# Side-chain replacements in a minibinder against YabP

The target was sporulation protein YabP from Eubacteriales.

Target sequence: MEDKIVNQKGHNIIMQDRQTLSITGVLDVLAFDEENVDVETEMGMLTIKGTELHVNKLNLEKKELEIEGEIESLIYHDGEAFTKKGNSFLGKLFK

Starting binder sequence: SLEESLEELAKGAEDGRYDFGLMNRILKENLSPEDRAEFKAILKELRKAESDEEVRELIRRIRRIVGERILIALAFFIYFYYDRRQ

All structures and binding effects described here came from computation, not measurement.

## The binder's helices and adjoining loops

In round 1, the binder replacements D52W and R84W seemed to hurt predicted binding. They exchanged charges for bulky aromatics in helix 4 and the C-terminal loop. Neither design could be placed reliably on the target, so contacts offered no explanation. The starting design remained the current lead.

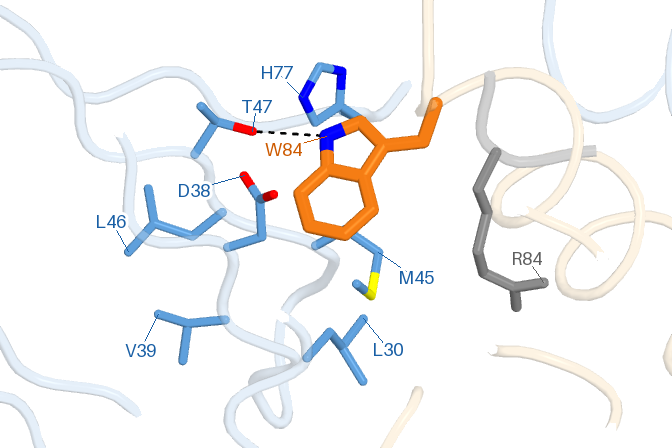
R84W near target Leu30 and Asp38, with the old side chain gray, the new one orange and target residues blue. The close-ups each come from a single predicted structure, whose polar contacts are dashed; a bond that most other predictions lack is treated as absent in the text.

Round 2, D15N with I78F, was a predicted improvement and became the current lead. The binder now had a defined pose, in which Asn15 in helix 1 grazed target Glu61 and Phe78 in helix 5 made no lasting contact. Removing a negative charge near that glutamate may have helped, but neither replacement was tested alone.

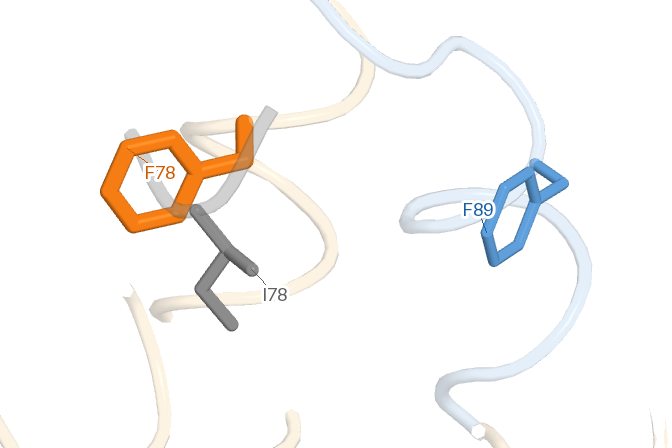
I78F with target Phe89.

With G16R and L74Q included in round 3, the binder was expected to underperform the current lead. Its loop residue Gly16 had formed a backbone hydrogen bond with target Leu60, while Leu74 in helix 5 had no steady partner on the target. The variant's placement became uncertain, perhaps because the loop needed glycine's flexibility or the helix needed leucine's hydrophobicity.

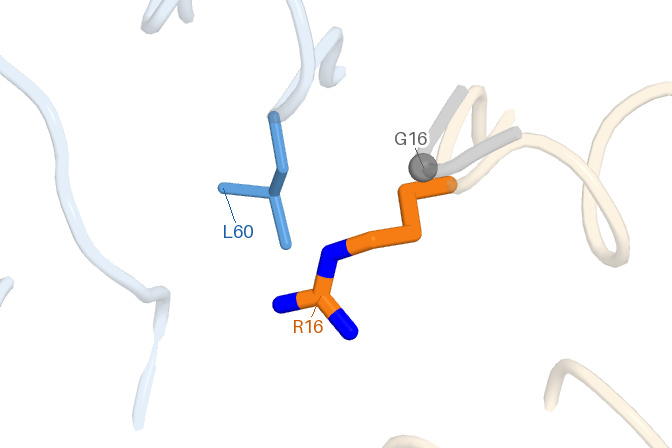
G16R with target Leu60.

In round 4, I72R appeared to help predicted binding greatly and was kept. Neither side chain at this helix 5 position held a target contact, so the benefit was probably indirect. The pose shifted: binder Arg47 gained a salt bridge to target Asp33, Phe80 packed against target Leu58, and Asp83 made a backbone hydrogen bond to target Lys85. Binder Tyr81 and Tyr82 lost contact with target Lys84.

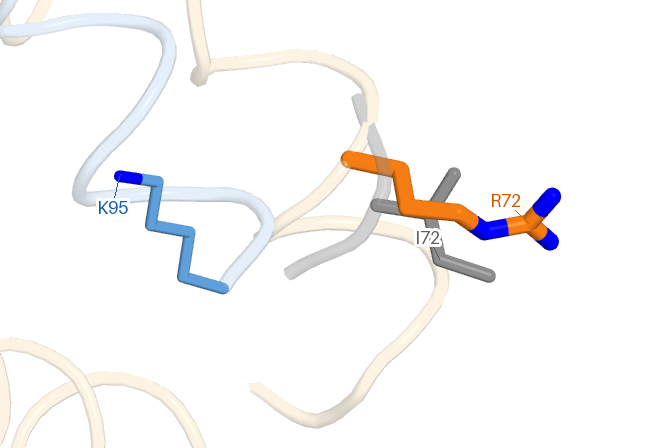
I72R with target Lys95.

## Along the target's strands

Round 5, R17Y with R47M, was a large predicted regression. In the binder's strand, Tyr17 preserved arginine's packing against target Asn59 and also reached Lys57. In helix 3, Met47 gave up salt bridges to target Asp33 and Asp38 and a hydrogen bond to the Phe32 backbone, making a backbone hydrogen bond to target Lys92 instead. Losing the charge beside this acidic patch was the likelier cause, though it was not isolated.

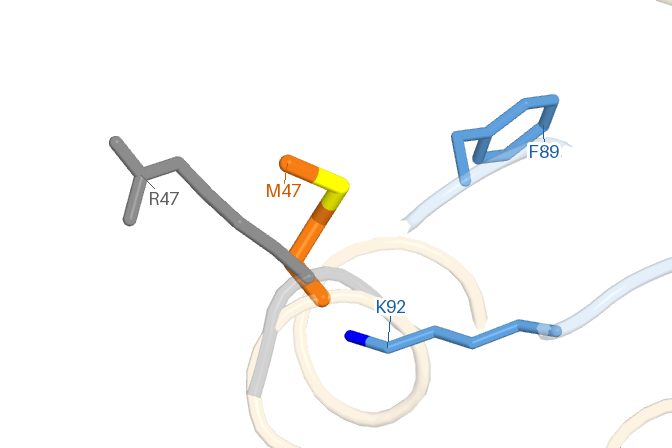
R47M with target Phe89 and Lys92, the old binder superposed on the new pose.

Carrying F80E and Y82R in round 6, the binder was predicted to fall far behind the current lead. Its Phe80, in helix 5, had rested against target Val29 and Leu58, while the loop residue Tyr82 had only brushed target Leu30 and Lys85. No reliable pose remained. Glutamate would plausibly suit those hydrophobic partners poorly, although the arginine may also have contributed.

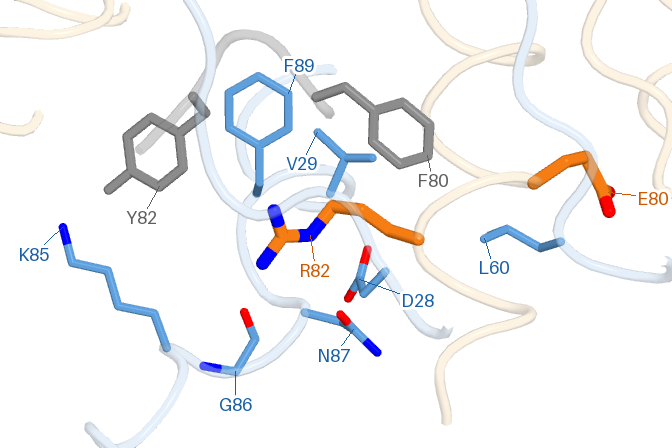
F80E and Y82R near target Val29, Leu60 and Lys85, the variant superposed on the earlier pose.

## Around the target's C-terminal helix

In round 7, D52E and F76P seemed to help modelled binding, and both were carried forward. Binder Glu52 reached target Phe89 and Leu93, whereas the shorter aspartate had made no steady contact. Position 76 in helix 5 engaged the target neither before nor after. Binder Val55, Ile59 and Tyr79 gained packing against target Leu93, Phe94 and Leu90, respectively. Glutamate's reach or a proline-induced change in the helix could have improved the fit to this hydrophobic patch.

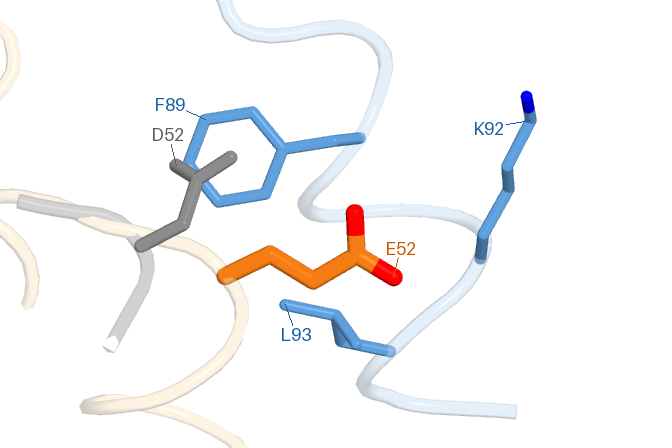
D52E with target Phe89, Lys92 and Leu93.

Round 8, I59M, gave essentially no predicted change from the current lead and was not adopted. In helix 4, methionine lay against target Leu93 and Phe94 as isoleucine had. Added packing by binder Tyr82 and Asp83 brought no evident advantage.

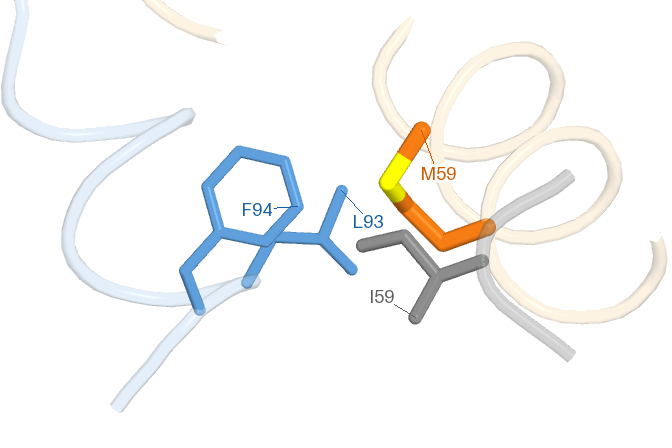
I59M with target Leu93 and Phe94.

With Y79Q in round 9, the binder was expected to underperform the current lead badly. Glutamine in helix 5 retained tyrosine's contact with target Leu90 and added hydrogen bonds to the target backbone at Asn87 and Gly91. However, binder Tyr18 and Phe80 left target Leu60, and Arg47 lost its salt bridge to target Asp33. The new polar bonds apparently could not compensate for the aromatic ring and these more distant contacts.

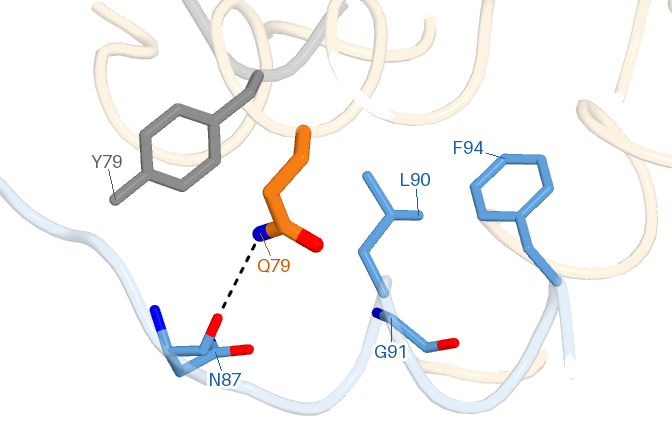
Y79Q with target Asn87, Leu90 and Gly91.

## The binder's C-terminal loop and helix 4

In round 10, N15D and D83L appeared to hurt predicted binding severely. Binder Asp15 restored a like charge near target Glu61. Leu83 lost aspartate's backbone hydrogen bond to target Lys85, and neighbouring Arg84 lost its backbone pairing with target Leu30 and Lys85. Repulsion, a loosened loop or both could have been responsible.

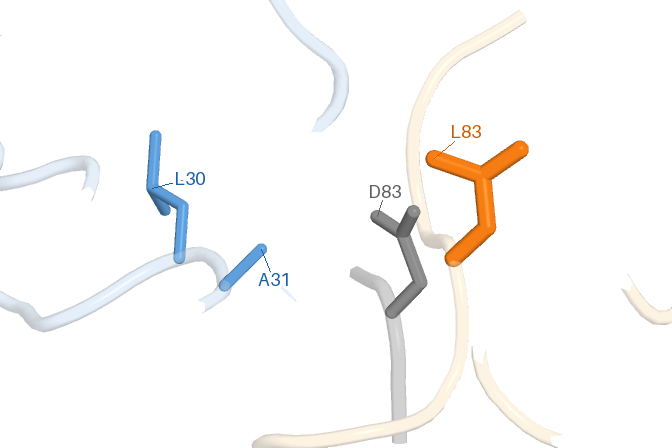
D83L with target Leu30 and Ala31.

Round 11, I59F, was computed to be about level with the current lead, so isoleucine stayed. The ring met the same target residues, Leu93 and Phe94, suggesting that this position tolerated several hydrophobic shapes.

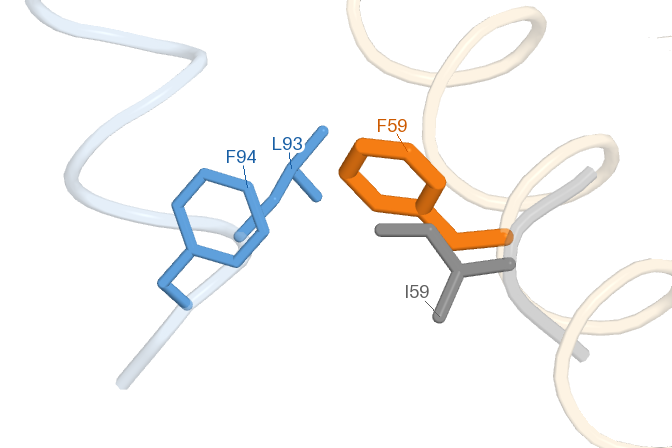
I59F with target Leu93 and Phe94.

With K40R and R84W included in round 12, the binder was predicted to trail the current lead by a wide margin. In helix 3, Arg40 lost lysine's salt bridge to target Glu34. Binder Trp84 kept the backbone pairing and packed against target Lys84, Leu90 and Phe94, but lacked arginine's salt bridge to target Asp28 and hydrogen bond to the Val29 backbone. The new packing seemingly did not repay the polar losses at these positions.

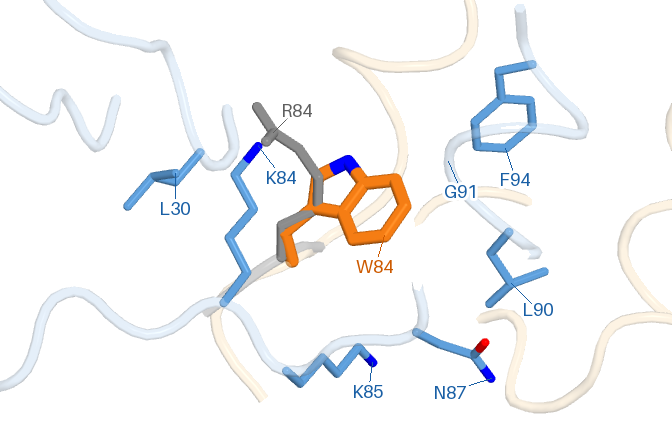
R84W with target Leu30, Lys84, Leu90 and Phe94.

In round 13, R84H alone seemed to hurt modelled binding greatly. Histidine touched target Leu30 and Lys84 but reproduced neither arginine's salt bridge to target Asp28 nor its hydrogen bonds. Binder Asp83 also lost its bond to target Lys85. Arginine's length and charge therefore probably helped anchor the loop.

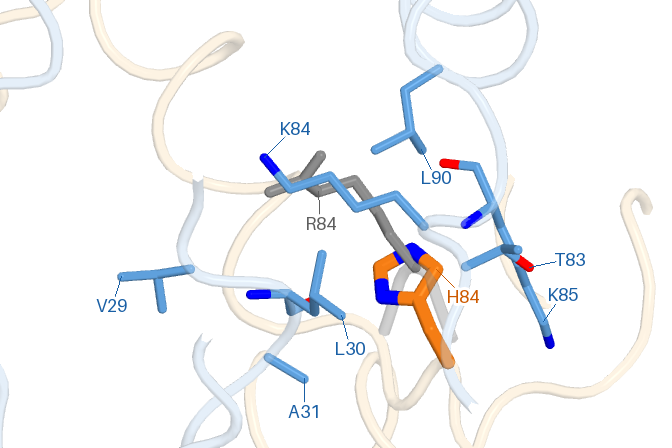
R84H with target Val29, Leu30, Lys84 and Lys85.

Round 14, I59M with F78L, was a predicted improvement and became the current lead. Binder Met59 kept contact with target Phe94 but not Leu93, and Leu78 packed against target Phe94 as Phe78 had by then come to do. Binder Tyr79 and Tyr82 also closed onto that ring, while Phe80 left target Leu60. Because I59M alone had been neutral, the gain probably came from F78L or the combination, perhaps because the smaller leucine made room for the tyrosines.

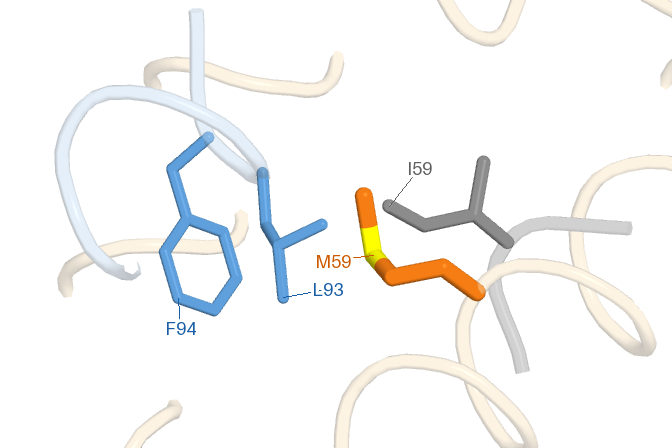
I59M with target Leu93 and Phe94.

## Helix 5 and the surrounding contacts

Bearing F80I and R85K in round 15, the binder was expected to fall far short of the current lead. Its Phe80 had contacted target Leu58, and Arg85 had lain across target Leu30, Ala31 and Phe82 while forming a salt bridge with Asp38. The variant had no dependable pose. As hydrophobicity and charge were conserved, shape presumably mattered at one or both positions.

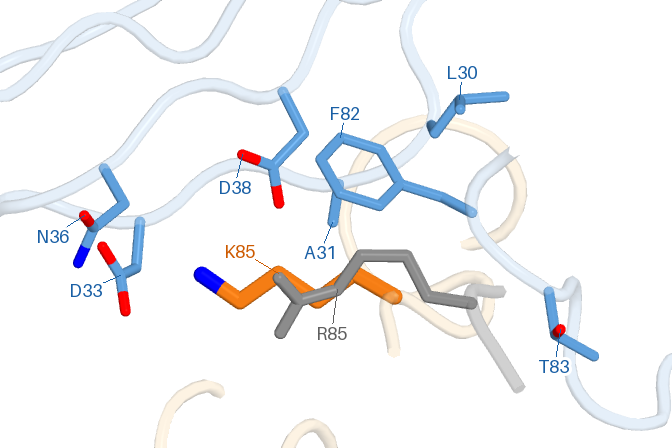
R85K with target Leu30, Ala31, Asp38 and Phe82.

In round 16, M59Y and P76F appeared to weaken computed binding sharply. Binder Met59 had packed against target Phe94, which Pro76 had only skimmed, and the variant could not be confidently positioned. Since phenylalanine had been tolerated at 59, tyrosine's hydroxyl or the loss of proline seemed likelier causes than ring size, but they were not separated.

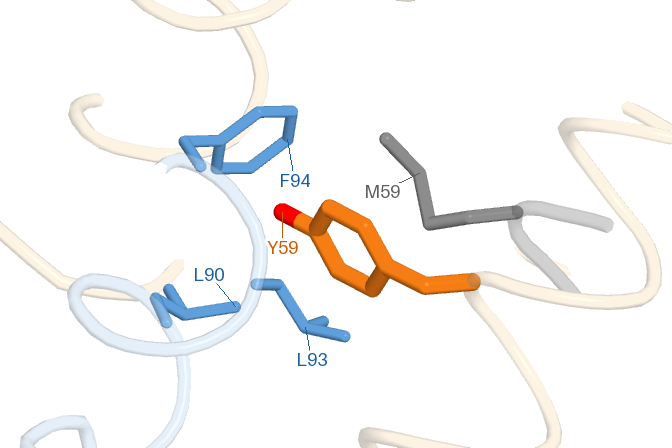
M59Y with target Leu90, Leu93 and Phe94.

Round 17, Y81W with Y82R, was a steep predicted regression. Binder Trp81 retained tyrosine's contact with target Phe32, but Arg82 kept none of the packing against target Lys85, Leu90 and Phe94. The pose shifted, forming new backbone bonds while separating binder Tyr18 from target Leu60 and binder Leu46 from target Phe94. A charge at 82 may have suited the largely hydrophobic site poorly, although Y82R was never tested alone.

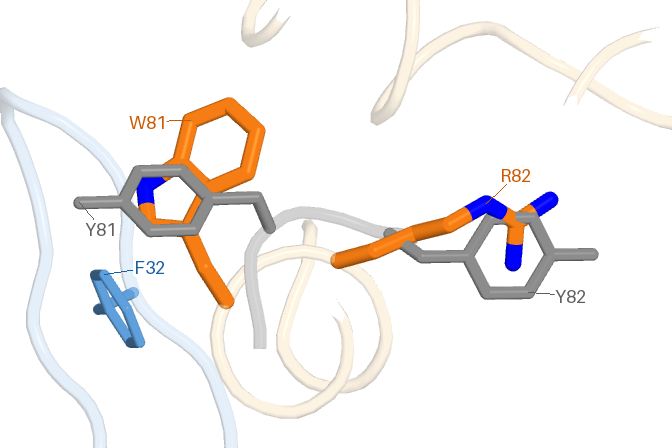
Y81W and Y82R with target Phe32, the old binder superposed on the new pose.

With R47K and D83I in round 18, the binder was predicted to underperform the current lead substantially. Its Lys47 kept the hydrogen bond to the target Phe32 backbone but lost the Asp33 salt bridge. Binder Ile83 merely grazed target Lys85, to which aspartate had been hydrogen-bonded, and binder Arg84 lost its backbone pairing. The similar loss in round 10 suggested that hydrophobic residues at 83 disturbed the loop, though both rounds included another replacement.

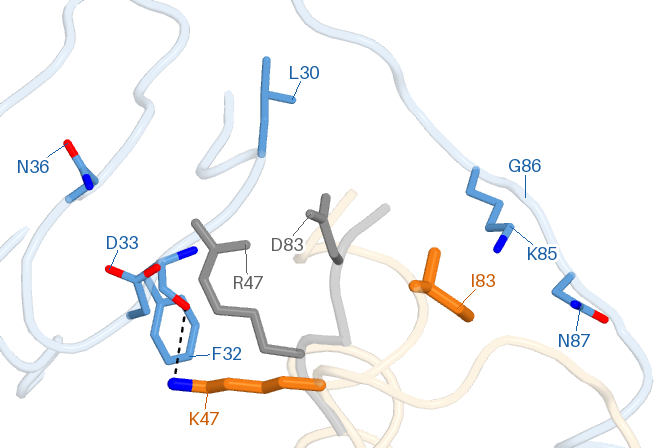
R47K and D83I with target Phe32, Asp33 and Lys85.

## The interface as a whole

The best design was that of round 14, carrying D15N, D52E, I59M, I72R, F76P and I78L relative to the start. It had a confidently modelled interface and was predicted to bind far better than the starting design.

Final binder sequence: SLEESLEELAKGAENGRYDFGLMNRILKENLSPEDRAEFKAILKELRKAESEEEVRELMRRIRRIVGERILRALAPFLYFYYDRRQ

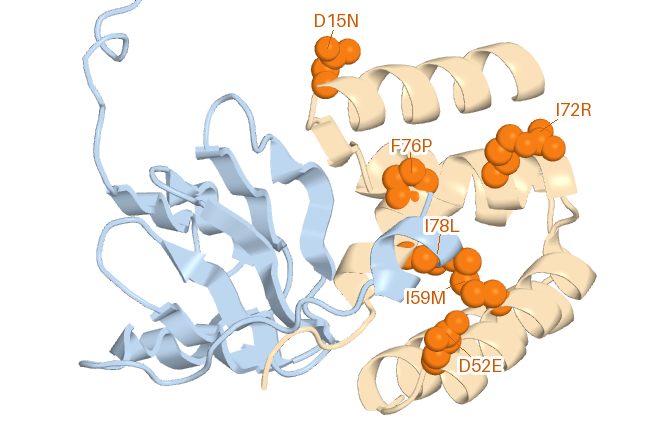
The final complex, with the target pale blue, the binder pale orange and side chains that differ from the start as orange spheres.

The predictions favored arginines facing the acidic residues on the target's strands: binder Arg84 at target Asp28, Arg47 at target Asp33 and Arg85 at target Asp38. Only Arg84 was supported by an isolated replacement. Backbone hydrogen bonds also held binder Gly16, Tyr18, Phe20 and Gly21 along target Asn56 to Leu60, and tied down the binder's C-terminal loop.

They also favored hydrophobic cover for target Phe89, Leu90, Leu93 and Phe94, supplied by binder Leu46, Val55, Leu78, Tyr79, Tyr82 and a nonpolar residue at 59. The aromatic binder residues Phe80 and Tyr81 met target Leu58 and Phe32. Binder Arg72 was strongly favored despite having no steady target contact, and Glu52 and Pro76 were favored as a pair.

The predictions argued most directly against histidine at binder position 84 and glutamine at 79. Paired replacements also cautioned against charges at 80 or 82, an acid at 15, hydrophobic residues at 83, and treating lysine and arginine as interchangeable.